A lone tryptophan stood on a helix at one side of the binding site on the target, bacterial sporulation initiation phosphotransferase F. All structures and binding outcomes described here were computational predictions, and none came from an assay.

Target sequence: MRVLIVDDDEQIRALLQEVMEWAGFNVAVAENGRVAMRLQEQRPADLVITDLIMPEQEGLETITSLKRIYKDIKIIAISGGGRIGPEAYLPAALELGADRIFSKPFDVQEIVDAVKALLEMP

Starting nanobody (VHH) sequence: EVQLVESGGGLVQPGGSLRLSCAASGFTFGYIYMSWVRQAPGKGLEWVAVIDHLGDKIDYVDSVKGRFTISRDNAKKSLYLQMNSLRAEDTAVYYCARTLDFTREINEVFMVRGQGTLVTVSS

In silico complex, binder last:
Amino acid sequence: MRVLIVDDDEQIRALLQEVMEWAGFNVAVAENGRVAMRLQEQRPADLVITDLIMPEQEGLETITSLKRIYKDIKIIAISGGGRIGPEAYLPAALELGADRIFSKPFDVQEIVDAVKALLEMP
Amino acid sequence: EVQLVESGGGLVQPGGSLRLSCAASGFTFGYIYMSWVRQAPGKGLEWVAVIDHLGDKIDYVDSVKGRFTISRDNAKKSLYLQMNSLRAEDTAVYYCARTLDFTREINEVFMVRGQGTLVTVSS
């Protein structure tokens, strides 16, 4: 099972990669939505974890693009404390097709459990 | 690179107190559960306490409940263990460690820990 992590924060990318690899997943990382879409075309992931607040290509746009192209892809959306907070973006992410949502700082165990549940793993 | 540095150990009489500190660097401290584990002379590692990433959920091994208090300061990237009413059985090298969940399984702790700090409780 393959997971794509999209976040412009290098430390969050490294954290999630370490946690997902520890949980037994194959992991790719992207610093923005543009890189994420390119990586997805090369080797499709089963699940994408994406930050919603990113420069140039917002996470909501990334969700829309992924869901339009990849019918069965699973998406976890994460929103951190921008100026308006996560409650401004998380409902929109659900409407656009995110399967689960989390706010920063997130609980890494809950992320792992959500990934396993969405990918129907024990 | 991930680093954890423990300090605050020493020699103390039974019934005494010590406060251990753990300085963390090289990772997103505020997203990771943290644990204290200890190793008594000639023994294996024993899980002592765990604290979630926010400091909201906490658990202890039964033998230290009511005597030890785990805490964290995410702004300072620091983990603490306040140890009161110390007993000879508490003599050990104490390590801070990263963990991904609240299980008390020592093998579920991240393989990153510091060099430890020695606590000796002796008359």

Numbering ran sequentially along each chain, without an antibody scheme. The binder's CDR1 spanned the target's helix near Leu15 and its loop around Phe106, CDR2 met the same loop, and CDR3 reached target Trp22. Each variant was built from, and compared with, the parent sequence, meaning the best design up to that point.

## Variant 1: Tyr31 to Asn

Logged Tyr31 to Asn in CDR1, where the tyrosine had rested against target Ile12, Leu15, Lys104, Pro105 and Phe106. Predicted affinity for the target: greatly worsened. No reliable binding pose emerged. The short, polar amide probably could not fill this largely hydrophobic space between helix and loop.

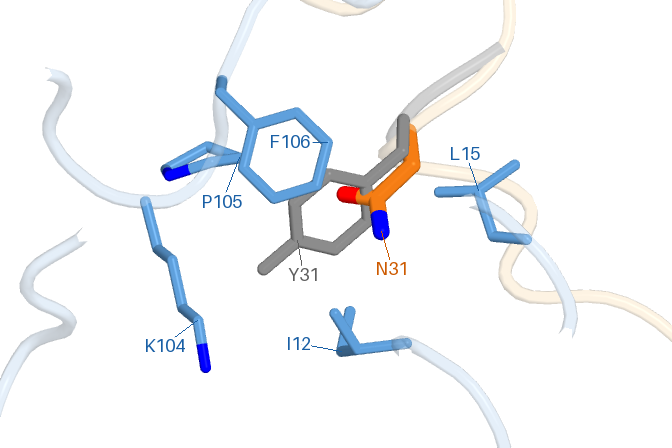
Tyr31 to Asn, overlaid on the parent's pose, with the old side chain gray, the new one orange, and target Ile12, Leu15 and Lys104 to Phe106 blue. Dashes in these pictures mark polar contacts in a single prediction; the text counts only contacts that most of the models share.

## Variant 2: Tyr31 to Ile

Isoleucine replaced the same tyrosine between the target's helix and loop. In this variant, predicted recognition of the target was far poorer than in the parent sequence. The binder could not be placed with confidence. Hydrophobicity alone seemed insufficient, perhaps because a branched chain cannot mimic a flat ring.

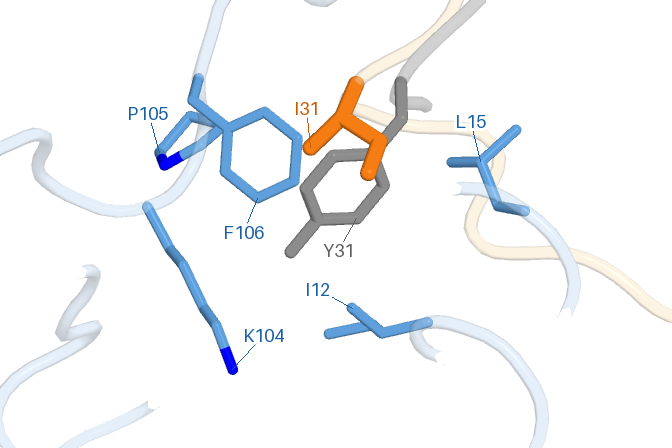
Tyr31 to Ile beside target Ile12, Leu15, Lys104, Pro105 and Phe106.

## Variant 3: Glu108 to Phe

Binder Glu108, in CDR3, only grazed target Trp22. What was modeled was its replacement by Phe, which appeared to impair binding severely. The pose became uncertain, and so faint an original contact did not explain the loss.

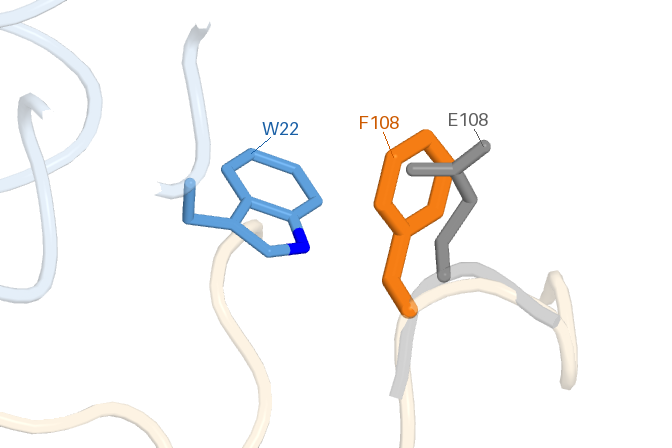
Glu108 to Phe near target Trp22, overlaid on the parent's pose.

## Variant 4: Tyr31 to Arg

Logged Tyr31 to Arg, replacing the ring that lay among target Ile12, Leu15 and Lys104 to Phe106. Predicted affinity: much worsened. No dependable complex was obtained. Arginine had length, but its positive charge was probably ill suited to nonpolar neighbors and a nearby lysine.

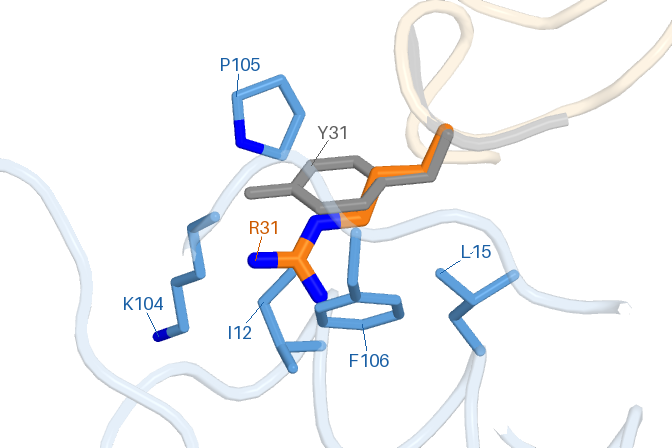
Tyr31 to Arg among target Ile12, Leu15 and Lys104 to Phe106, overlaid on the parent's pose.

## Variant 5: His53 to Leu

His53 of CDR2, which leaned on target Phe106 and Asp107, became Leu. In this variant, computed recognition was far poorer than in the parent sequence, and the docking was unresolved. A flat, polar imidazole may have suited an aromatic and an acidic neighbor together in a way leucine could not.

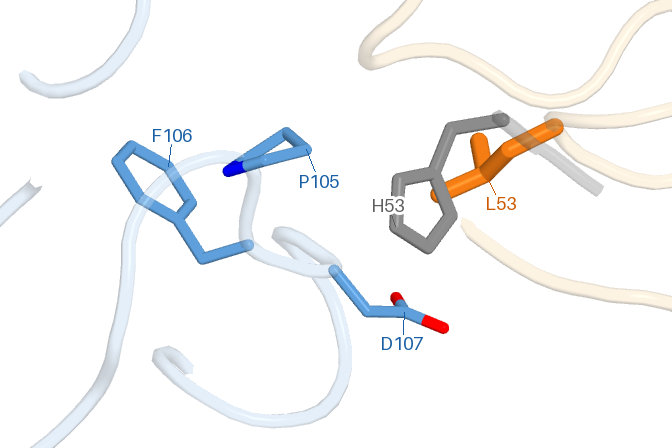
His53 to Leu beside target Pro105, Phe106 and Asp107.

## Variant 6: Thr28 to Leu

Thr28 of CDR1 touched only target Gln11. The modeled substitution was to Leu, and it appeared to enhance binding. Leu28 kept Gln11 and also reached target Ile12 and Leu15, so the longer nonpolar chain likely covered more of the helix's hydrophobic face. This variant became the parent sequence.

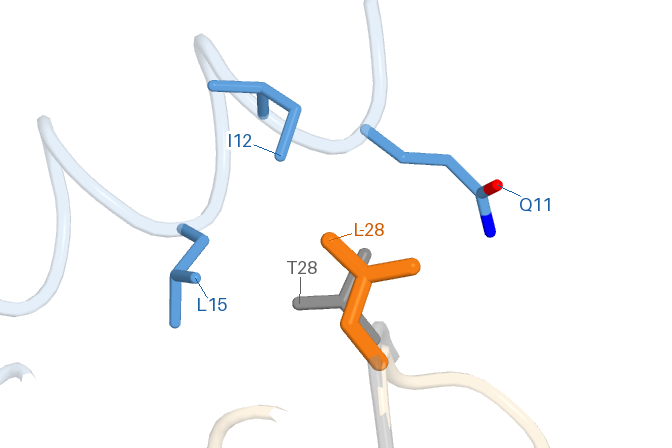
Thr28 to Leu beside target Gln11, Ile12 and Leu15.

## Variant 7: Tyr31 to Phe

Logged Tyr31 to Phe, in a parent sequence whose tyrosine now contacted target Ile12, Leu15, Pro105 and Phe106. Predicted affinity: worsened. Phe31 kept those partners, and binder Asn107 gained a hydrogen bond to target Trp22. The ring seemed to preserve the packing, while the missing hydroxyl apparently mattered in a way the contacts did not reveal.

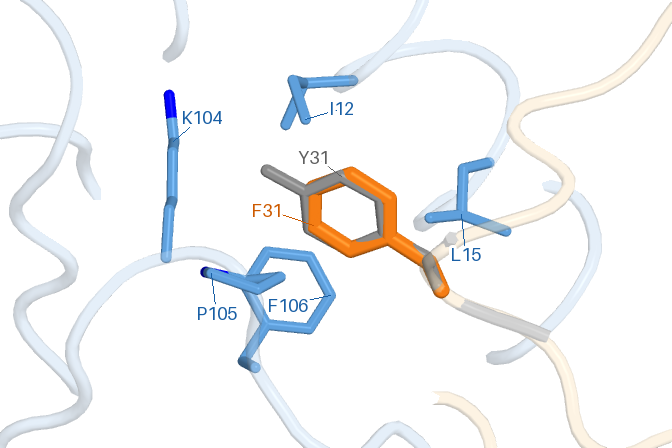
Tyr31 to Phe with target Ile12, Leu15 and Lys104 to Phe106.

## Variant 8: Tyr31 to Met

Methionine took the place of the tyrosine that met target Ile12, Leu15, Pro105 and Phe106. Predicted recognition in this variant was far poorer than in the parent sequence, with no trustworthy pose. A flexible chain presumably lacked the broad, rigid surface of the ring.

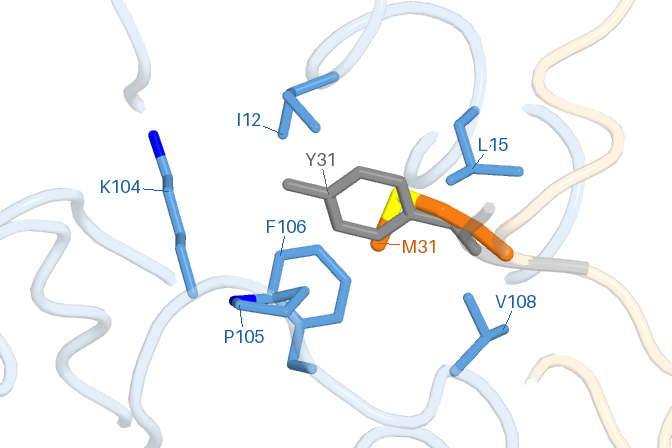
Tyr31 to Met with target Ile12, Leu15, Lys104 to Phe106, and Val108.

## Variant 9: Tyr31 to Asn, Tyr33 to Asp

In CDR1, Tyr31 bridged the target's helix and loop, while Tyr33 hydrogen-bonded to target Asp107 and lay against it and Gln109. What was modeled was Asn31 with Asp33, and the pair appeared to impair binding heavily. No convincing pose remained. Asn31 had already been costly alone, so any added repulsion between Asp33 and target Asp107 was conjecture.

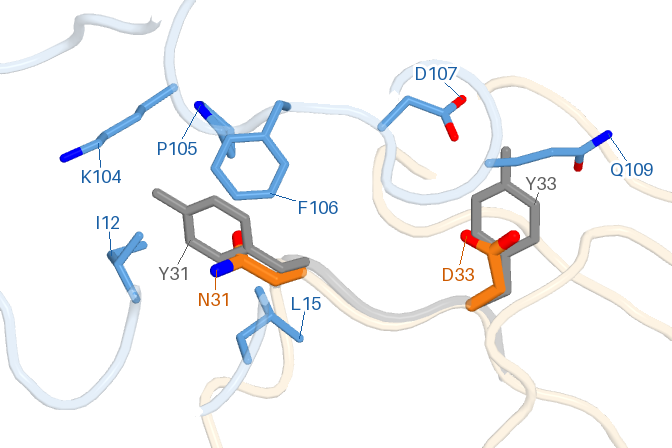
Tyr31 to Asn and Tyr33 to Asp, overlaid on the parent's pose, near target Ile12, Leu15, Phe106, Asp107 and Gln109.

## Variant 10: Tyr31 to Asn, Leu100 to Phe

Logged Tyr31 to Asn, between the target's helix and loop, with Leu100 to Phe in CDR3, where leucine had touched target Val19 and Trp22. Predicted affinity: sharply worsened. The binder shifted. Asn31 met target Leu15 and Phe106 and hydrogen-bonded to the latter's backbone, but missed Ile12 and Pro105. Phe100 kept leucine's partners and added target Glu18. Given the first variant, losing tyrosine was the likelier cause.

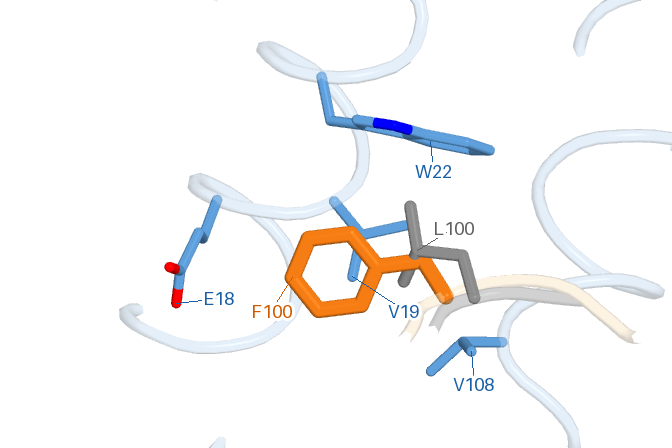
Leu100 to Phe beside target Glu18, Val19, Trp22 and Val108.

## Variant 11: Leu100 to Val, Phe110 to Arg

In CDR3, Leu100, against target Val19 and Trp22, became Val, and Phe110, then just brushing target Glu18 and Trp22, became Arg. Modeled recognition was poorer than in the parent sequence. Both new residues contacted Trp22, but Val100 fell short of Val19, and binder Asp101 traded target Gln109 for Trp22. Reduced helix coverage may have contributed, though neither substitution was tested alone.

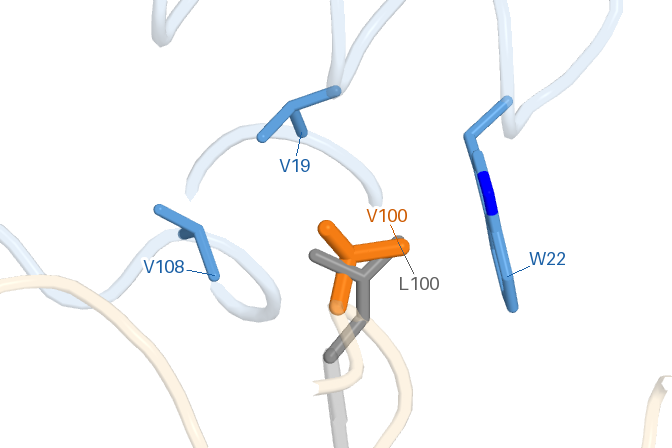
Leu100 to Val beside target Val19, Trp22 and Val108.

## Variant 12: Tyr33 to His, Leu100 to Phe

Binder Tyr33 engaged target Asp107 and Gln109, and binder Leu100 met Val19 and Trp22. Modeled together, His33 and Phe100 appeared to enhance binding. His33 kept the Asp107 hydrogen bond without tyrosine's packing. Phe100 added target Glu18 and Val108 to leucine's contacts, and binder Asp101 gained Trp22. The larger side chain at 100 plausibly filled space between the helices, but the credit could not be divided. Both substitutions entered the parent sequence alongside Leu28.

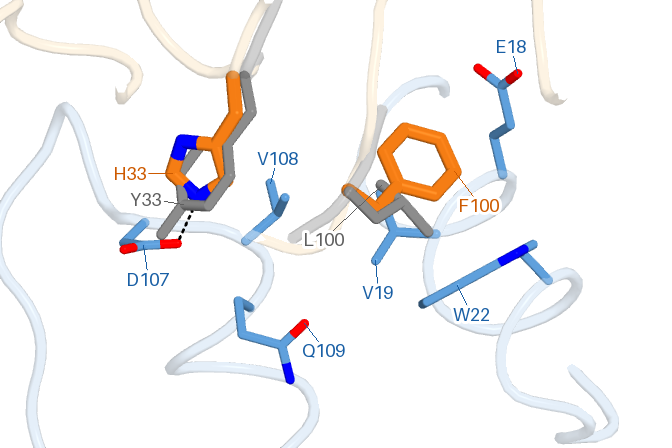
Leu100 to Phe and Tyr33 to His with target Glu18, Val19, Trp22 and Asp107 to Gln109.

## Variant 13: Tyr31 to Ile, Arg98 to Ser

Logged Tyr31 to Ile, facing target Ile12, Leu15, Pro105 and Phe106, with Arg98 to Ser in CDR3, where arginine had formed a salt bridge to target Glu18. Predicted affinity: greatly worsened. The binder's placement was unreliable. Serine could not supply the charge pairing, but Ile31 alone might have accounted for the decline.

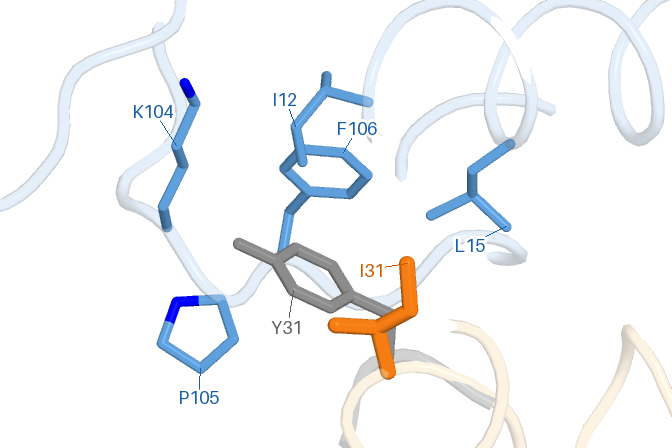
Tyr31 to Ile, overlaid on the parent's pose, with target Ile12, Leu15 and Lys104 to Phe106.

## Variant 14: Tyr31 to Arg

Arginine again replaced binder Tyr31, which still lay against target Ile12, Leu15, Pro105 and Phe106. Computed recognition in this variant was far poorer than in the parent sequence, and no settled pose resulted. The gains elsewhere apparently could not offset exchanging this ring for a charged chain.

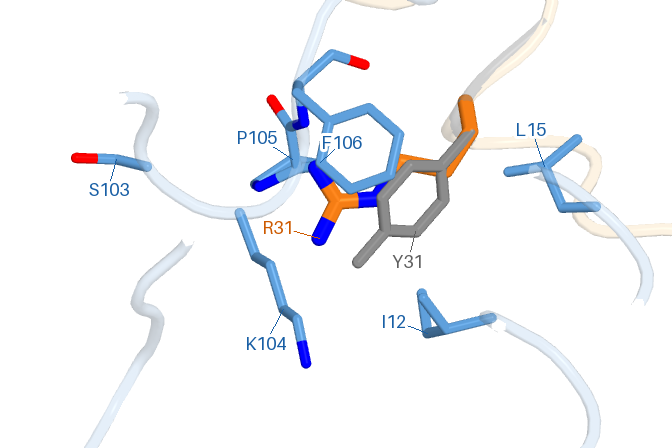
Tyr31 to Arg with target Ile12, Leu15 and Ser103 to Phe106.

## Variant 15: Asp101 to Ile

Asp101 of CDR3 sat against target Trp22 and Gln109. What was modeled was a substitution to Ile, and it appeared to enhance binding. Ile101 had the same partners, so the benefit probably came from setting a hydrocarbon against the indole in place of a carboxylate that prefers water. The substitution was carried forward.

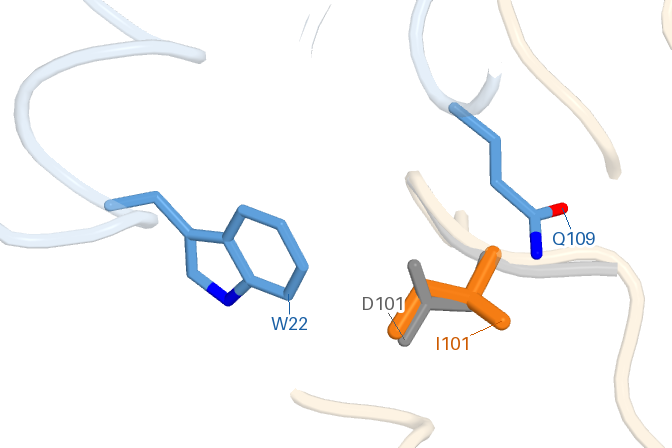
Asp101 to Ile beside target Trp22 and Gln109.

## The resulting design

The best design combined Thr28 to Leu, Tyr33 to His, Leu100 to Phe and Asp101 to Ile. Its predicted binding was far better than that of the starting nanobody, and its interface was modeled with confidence.

Final sequence: EVQLVESGGGLVQPGGSLRLSCAASGFLFGYIHMSWVRQAPGKGLEWVAVIDHLGDKIDYVDSVKGRFTISRDNAKKSLYLQMNSLRAEDTAVYYCARTFIFTREINEVFMVRGQGTLVTVSS

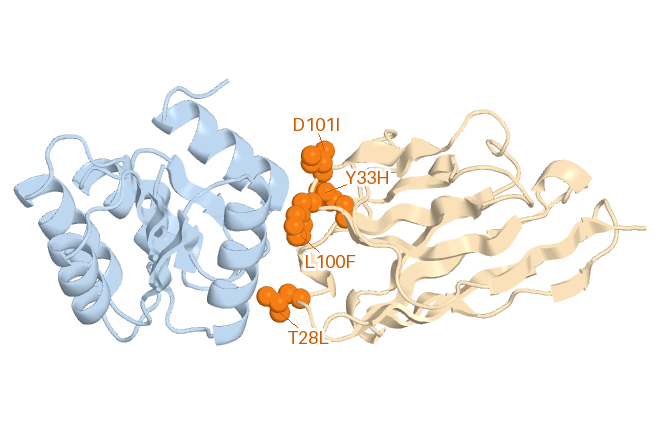
The final complex, with the target pale blue, the binder pale orange and side chains differing from the start as orange spheres.

## What the target asked of a binder

The predictions favored tyrosine at binder position 31, among target Ile12, Leu15, Pro105 and Phe106, with nonpolar Leu28 and Ile32 covering the adjoining helix. Around target Trp22 they favored bulky hydrophobic side chains, supplied by Phe100, Ile101 and Phe110. Polar contacts completed the preferred interface: binder Arg98 paired with target Glu18, His33 hydrogen-bonded to target Asp107, His53 lay against target Phe106 and Asp107, and the Phe102 backbone hydrogen-bonded to target Gln109.

The models disfavored every replacement tried for binder Tyr31, with Phe the least damaging, as well as Leu at 53 and Phe at 108. Asp33, Ser98, Val100 and Arg110 appeared only in double substitutions that fared worse, so the case for avoiding each was less certain.